# Edits to a minibinder against Pandoraea nitrate reductase

The target was nitrate reductase from Pandoraea.

Target sequence: MHLYQRLPIFVFEIEACENLKYITMAIRFNLDRNGQHLSLADWQRLPYEARETLASCVPGDEDFAARLEEIARTHLGQEVARSVDPAPTAWQDANALPPGLLRQCELADLLPPDVGNWGTLTPFRRYVLAKLSRRDTLNHCFVPAMLEFGLAQTQAEL

Starting binder: MPRRRGGSRGRRRRLAKALADGIMDSIHQDSYEQGPDLERKAERIAREVRRAKTVEEFKRILRKYGLDKAEDVDELVRLFRELLRARR

Predicted complex (target, then binder):
Amino acid sequence: MHLYQRLPIFVFEIEACENLKYITMAIRFNLDRNGQHLSLADWQRLPYEARETLASCVPGDEDFAARLEEIARTHLGQEVARSVDPAPTAWQDANALPPGLLRQCELADLLPPDVGNWGTLTPFRRYVLAKLSRRDTLNHCFVPAMLEFGLAQTQAEL
Amino acid sequence: MPRRRGGSRGRRRRLAKALADGIMDSIHQDSYEQGPDLERKAERIAREVRRAKTVEEFKRILRKYGLDKAEDVDELVRLFRELLRARR
Repeated sequence: MHLYQRLPIFVFEIEACENLKYITMAIRFNLDRNGQHLSLADWQRLPYEARETLASCVPGDEDFAARLEEIARTHLGQEVARSVDPAPTAWQDANALPPGLLRQCELADLLPPDVGNWGTLTPFRRYVLAKLSRRDTLNHCFVPAMLEFGLAQTQAEL
Repeated sequence: MPRRRGGSRGRRRRLAKALADGIMDSIHQDSYEQGPDLERKAERIAREVRRAKTVEEFKRILRKYGLDKAEDVDELVRLFRELLRARR
């Protein structure tokens, strides 16, 4: 069974998440929803079965926070850290493109997407684009994610 | 003469590893790079960090790679400052 067939993993992240080496976008969504932080080093210290349990949680899973607390106590001997930065919230507005997304589009030579198409994305997919557009340098996953979500359009296509 | 473990060389090695792990975590969290791109970016940053002689040079490297607003940037700067002391 392919990992991405039973886990909430996008095509653009499959290679990075092989053997669950890296933290998936679904896990990041669940961490941000709960104000929790998990470092990559701590993630990689977890046994595979624990990583699979966390990766199996769908975006918005109400049990995620408690599962992570139990896993961290059991395998890391520690409480789950609290996130010190606010999670992005601009993605929650289905009627407005986040400014960071517009900046990433400019850096990538993509036209801003239609707001209607942005609004038809699931909340999780909007979160993903907002998460990938936090910085002033082009995120390497931004264009692949825009393509996978059907929002990519270049100036040459006009 | 053999060197005792835990001296200045051992502390330097532990600090360098902690800094490298922190940078890798920041790349992963803030940039979310796919596998080979993540490792390639981390190696480029590590080469520049090894040559950095001041905290300002280190902060400039972080800005160059978009890591200057990472959640743990203050901890990265602290680790680098300690590493500079350990290089003496």

All structures and binding effects described here were computed, not measured.

## H28Y and E39W

Binder H28, in helix 1, lay against target Y22, I23 and L40 and hydrogen-bonded to I23 and R28. Binder E39, in helix 2, paired with target K21. Modeling suggested that H28Y with E39W greatly loosened binding, so the starting design remained the baseline. The variant could not be placed reliably, leaving no contacts to explain the loss.

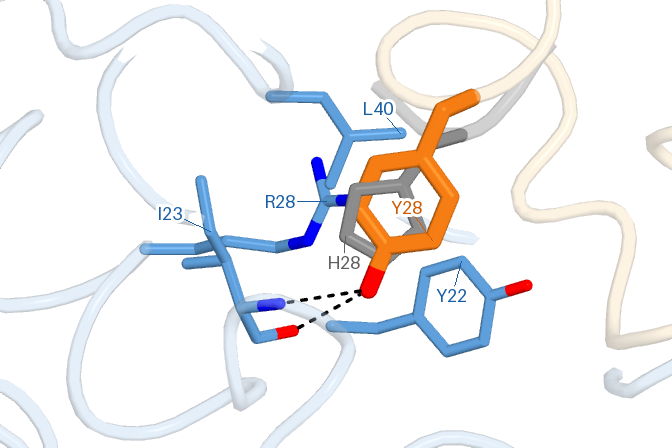
H28Y beside target Y22, I23, R28 and L40, with the old side chain gray, the new one orange and target residues blue. Only one of the repeated predictions is pictured each time, with dashes for its possible hydrogen bonds; the discussion ignores those that don't recur across predictions.

## M24I and D25F

In binder helix 1, M24 touched target L40, while D25 touched target S39 and hydrogen-bonded to the L40 backbone. With M24I and D25F, the binder was predicted to bind about as before, and neither edit was kept. I24 only grazed the target, while F25 lay against target L40 and A41, perhaps offsetting the lost hydrogen bond.

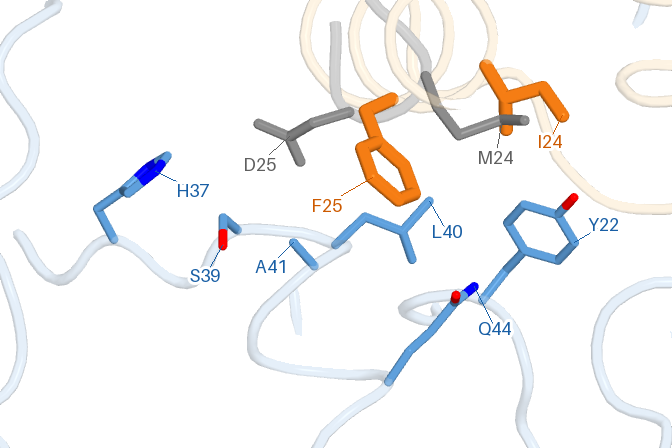
M24I and D25F near target Y22, S39, L40 and A41.

## S31Y and Y32Q

In the binder loop after helix 1, the S31 backbone bonded to target N139. Binder Y32 contacted target F12, E13, I23, M25, R28 and L132. Predicted affinity with S31Y and Y32Q was far higher, and this variant became the baseline. Both new residues merely brushed target C141, with Y31 also near N139, while binder D30 gained contacts with target R135 and N139. These contacts did not readily explain so large a gain.

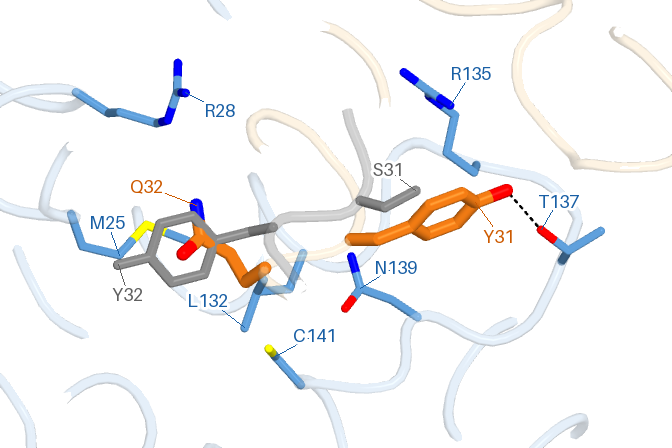
S31Y and Y32Q near target M25, R28, N139 and C141.

## Q29K and Q32G

Binder loop residue Q29 rested on target R28, and Q32 grazed target C141. Predicted binding went down with Q29K and Q32G, and the baseline stood. The binder shifted, K29 met target H37 and K131, and binder D30 lost its salt bridge to target R134 and approached the acidic D85. Glycine's flexibility may have let the loop rearrange unfavorably.

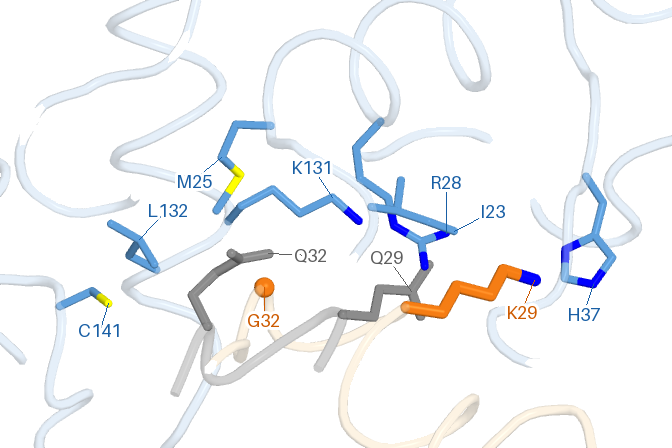
Q29K and Q32G near target R28, H37, K131 and C141.

## D30E and Q34R

Binder D30 formed salt bridges with target R134 and R135 and a backbone hydrogen bond with N139. Further along the loop, Q34 touched target A16. The D30E/Q34R variant was predicted to engage the target less strongly than the baseline and was dropped. R34 reached target E13, A16 and Y22. E30 kept the salt bridges but lost the N139 bond and the packing against R135, suggesting that side-chain length mattered as well as charge.

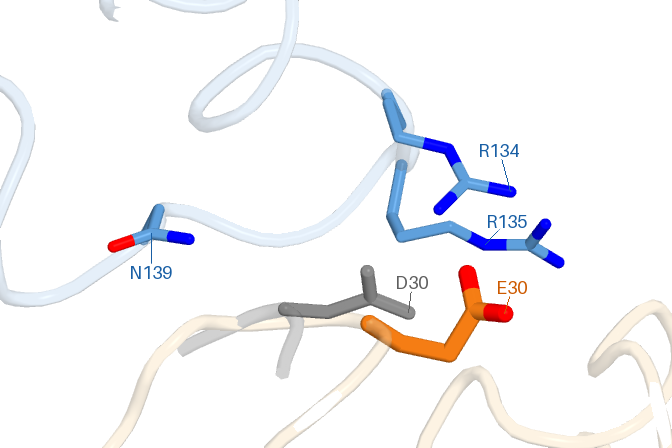
D30E beside target R134, R135 and N139.

## D25V and Y31L

Binder D25 bonded to the target L40 backbone, and Y31 lightly touched target N139 and C141. The modeled complex suggested that D25V with Y31L loosened binding greatly, and both were discarded. In a shifted pose, L31 lay among target M25, R28, K131 and L132. V25 still touched target L40, but its nonpolar side chain could not supply the hydrogen bond. Losing that bond was probably not the whole cause, since the D25F variant had tolerated it.

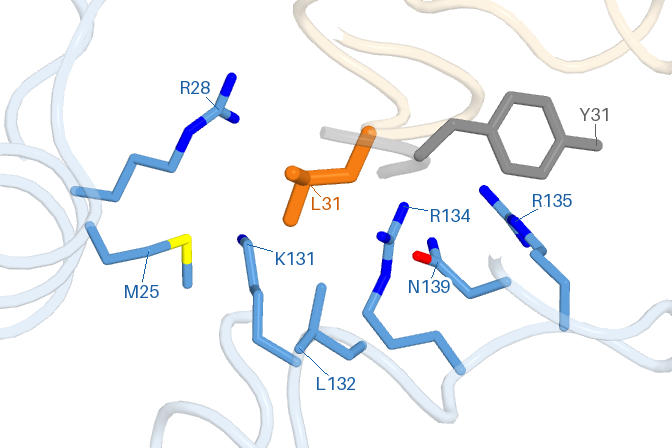
Y31L among target M25, R28, K131 and L132.

## H28V and Q32Y

Binder H28 sat against target Y22, I23 and L40, while Q32 skimmed target C141. Carrying H28V and Q32Y, the binder was predicted to bind far less readily, and the baseline was retained. No dependable model of the complex emerged, so the cause remained uncertain.

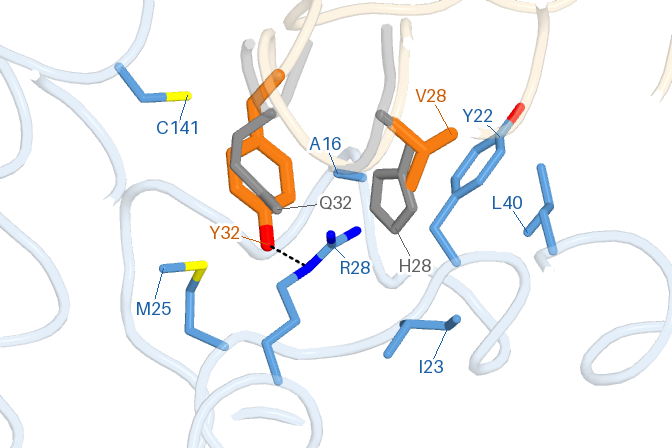
H28V and Q32Y with target Y22, I23, L40 and C141.

## Q34K, R63K and G66D

Binder Q34 touched target A16, R63 in helix 3 had no stable partner, and the backbone of loop residue G66 bonded to target R135. Computed affinity with Q34K, R63K and G66D was higher, and all three entered the baseline. K34 and K63 formed salt bridges with target E15 and D136, respectively. D66 kept the R135 bond and added hydrogen bonds to target T137 and the D136 backbone. Together these interactions plausibly outweighed its repulsion from D136.

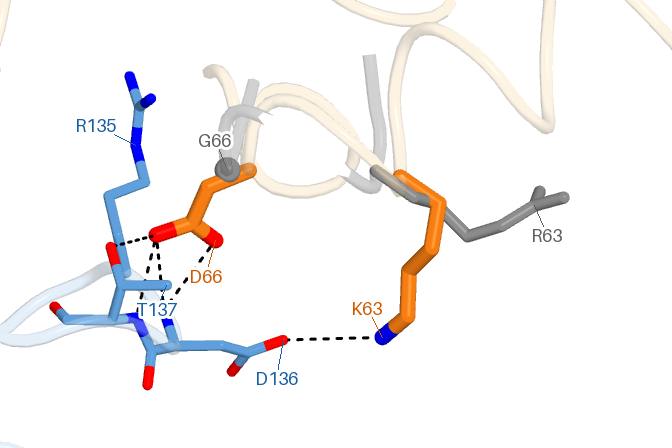
G66D and R63K beside target R135, D136 and T137.

## Q29K and E71H

Binder Q29 now hydrogen-bonded to target K131 and R135. Binder loop residue E71 paired with target K131, touched R134 and lay near the acidic D32. With Q29K and E71H, predicted binding fell, and neither edit was kept. K29 paired with target D85, and H71 lay against target D85 and P86. Target K131 lost its salt bridges to binder positions 30 and 71, a possible reason for the decline.

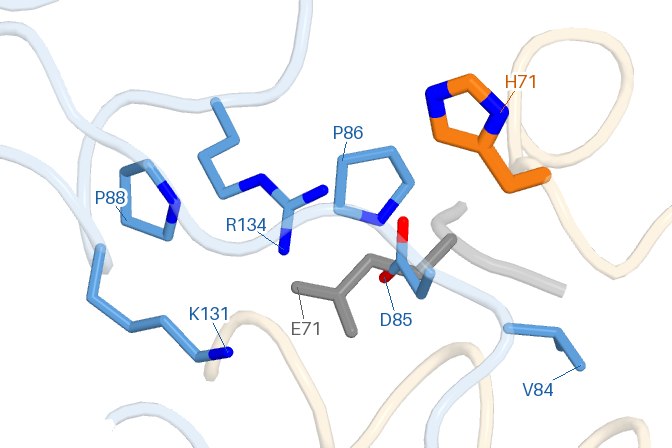
E71H near target D85, P86, K131 and R134.

## H28N and K34F

Binder H28 touched target Y22, I23 and L40 and bonded to I23 and R28, while binder K34 paired with target E15. The H28N/K34F variant engaged the target more strongly in the prediction and became the baseline. N28 retained only target Y22 and L40, and F34 settled against target A16 and Y22, a surface suited to an aromatic ring. Binder D30 exchanged target R134 for R28, and binder Q32 gained a hydrogen bond to target T137. Either the nonpolar packing or the rearranged loop contacts could have produced the gain.

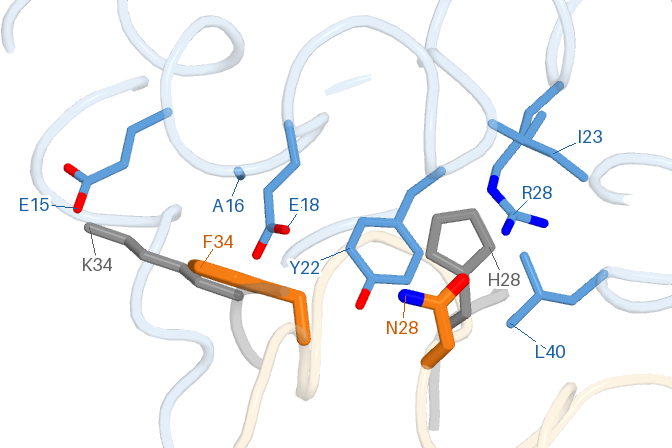
H28N and K34F near target E15, A16, Y22 and L40.

## N28H and Q32L

Binder N28 touched target Y22 and L40. Binder Q32 now lay against target R135 and hydrogen-bonded to T137 and N139. Modeling indicated that N28H with Q32L greatly loosened binding, leaving the baseline unchanged. H28 regained target I23 and R28, but L32 kept only target R135. Because histidine had served in earlier baselines, losing the glutamine's hydrogen bonds seemed the likelier main cause.

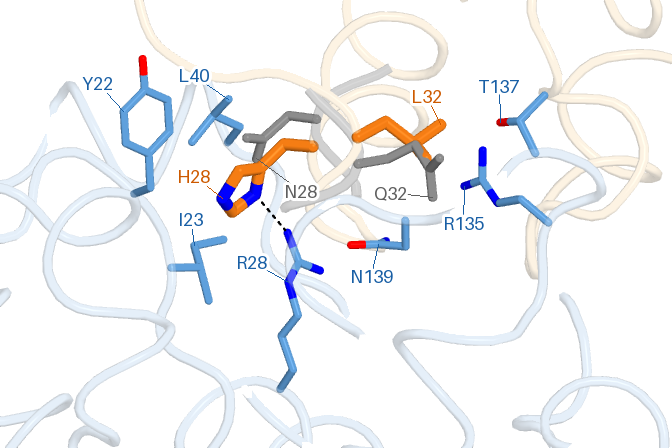
N28H and Q32L with target Y22, R28, R135, T137 and N139.

## G35S, K69E and D72E

In the binder's loops, the G35 backbone bonded to target Y22, K69 paired with target D136, and D72 bonded to target H37 and D85. With G35S, K69E and D72E, the binder was expected to bind far less readily, and the edits were dropped. The pose moved, S35 and E72 made only glancing contacts, and E69 had no lasting partner. Reversing the charge next to target D136 probably contributed, although it was not tested alone.

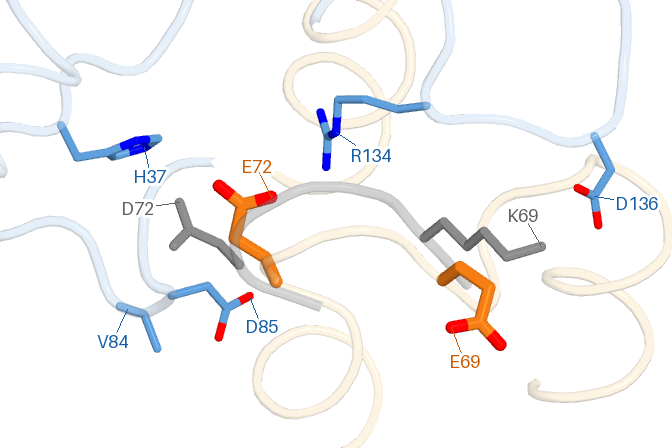
K69E and D72E near target H37, D85, R134 and D136.

## Q32L and D66G

Binder Q32 bonded to target T137 and N139, and binder D66 held the same target loop at R135, D136 and T137. Predicted affinity with Q32L and D66G was far lower, so the baseline stayed. The binder shifted, with L32 just reaching target N139 and H140 and G66 disengaged. Neither replacement could form side-chain hydrogen bonds, which likely weakened the hold on this loop.

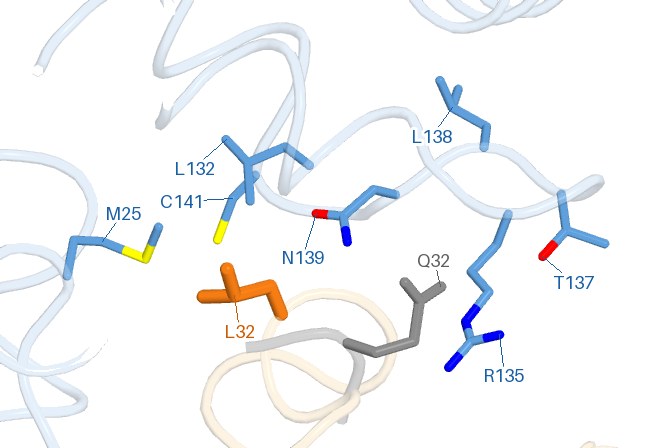
Q32L near target R135, T137 and N139.

## Q32L, F34I and D72Y

Binder Q32 bonded to target T137 and N139, F34 covered target A16 and Y22, and D72 bonded to target H37 and D85. Modeled binding dropped sharply with Q32L, F34I and D72Y, and none was kept. L32 again lacked the hydrogen bonds, I34 lost target Y22, and Y72 met target H37, R82 and V84. Every variant containing Q32L had fared much worse, implicating that edit without isolating it.

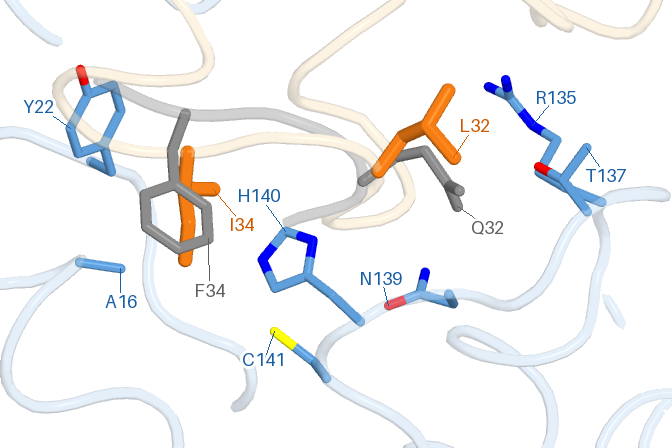
Q32L and F34I with target A16, Y22, R135, T137 and N139.

## D30E, D66G and E71V

Binder D30 formed salt bridges with target R28 and K131, D66 held target R135 through T137, and E71 also paired with target K131. The D30E/D66G/E71V variant was predicted to engage the target far less strongly and was discarded. In the altered pose, E30 paired with target R134 and R135 but approached the like-charged D85. G66 lost contact, and V71 rested on target V84 and D85. Losing the K131 salt bridges together with the D66 hydrogen bonds was a plausible cause.

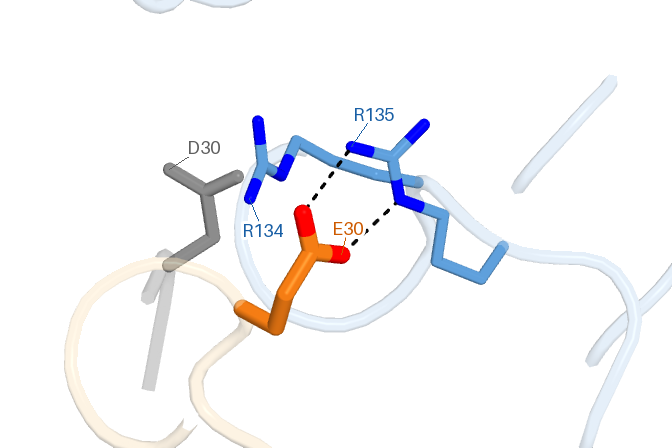
D30E beside target R134 and R135, with the old binder laid onto the new pose.

## The resulting design and the target's preferences

The best design carried H28N, S31Y, Y32Q, Q34F, R63K and G66D. It had a confidently modeled interface and was predicted to bind far better than the start.

Final binder: MPRRRGGSRGRRRRLAKALADGIMDSINQDYQEFGPDLERKAERIAREVRRAKTVEEFKRILKKYDLDKAEDVDELVRLFRELLRARR

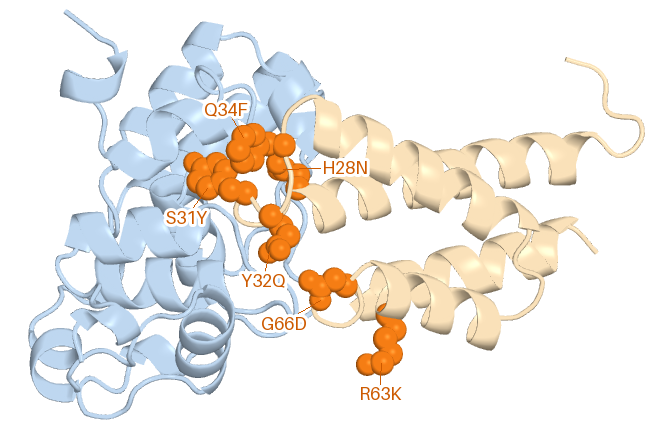
The final complex, with the target pale blue, the binder pale orange and side chains that differ from the start as orange spheres.

The predictions favored an interface carried by binder positions 28 to 35 and 66 to 72, although no edit was tested alone. Aromatic side chains suited position 31, against target F12, E13, A16, C17, M25 and C141, and position 34, against target A16 and Y22. Position 28 accommodated asparagine or histidine beside target Y22 and L40.

Elsewhere, the models favored specific polar partners. Binder Q32 and D66 hydrogen-bonded to the target loop around T137, binder D30 and E71 paired with target K131, and binder K69 complemented target D136. Binder positions 24 and 25 tolerated isoleucine and phenylalanine together, without predicted benefit.

The predictions disfavored variants with tyrosine or valine at binder position 28, lysine at 29, the longer glutamate at 30, or leucine at 31. They also argued against replacing Q32 with leucine, glycine or tyrosine, removing the acid at 66 or 71, and reversing the charge at 69.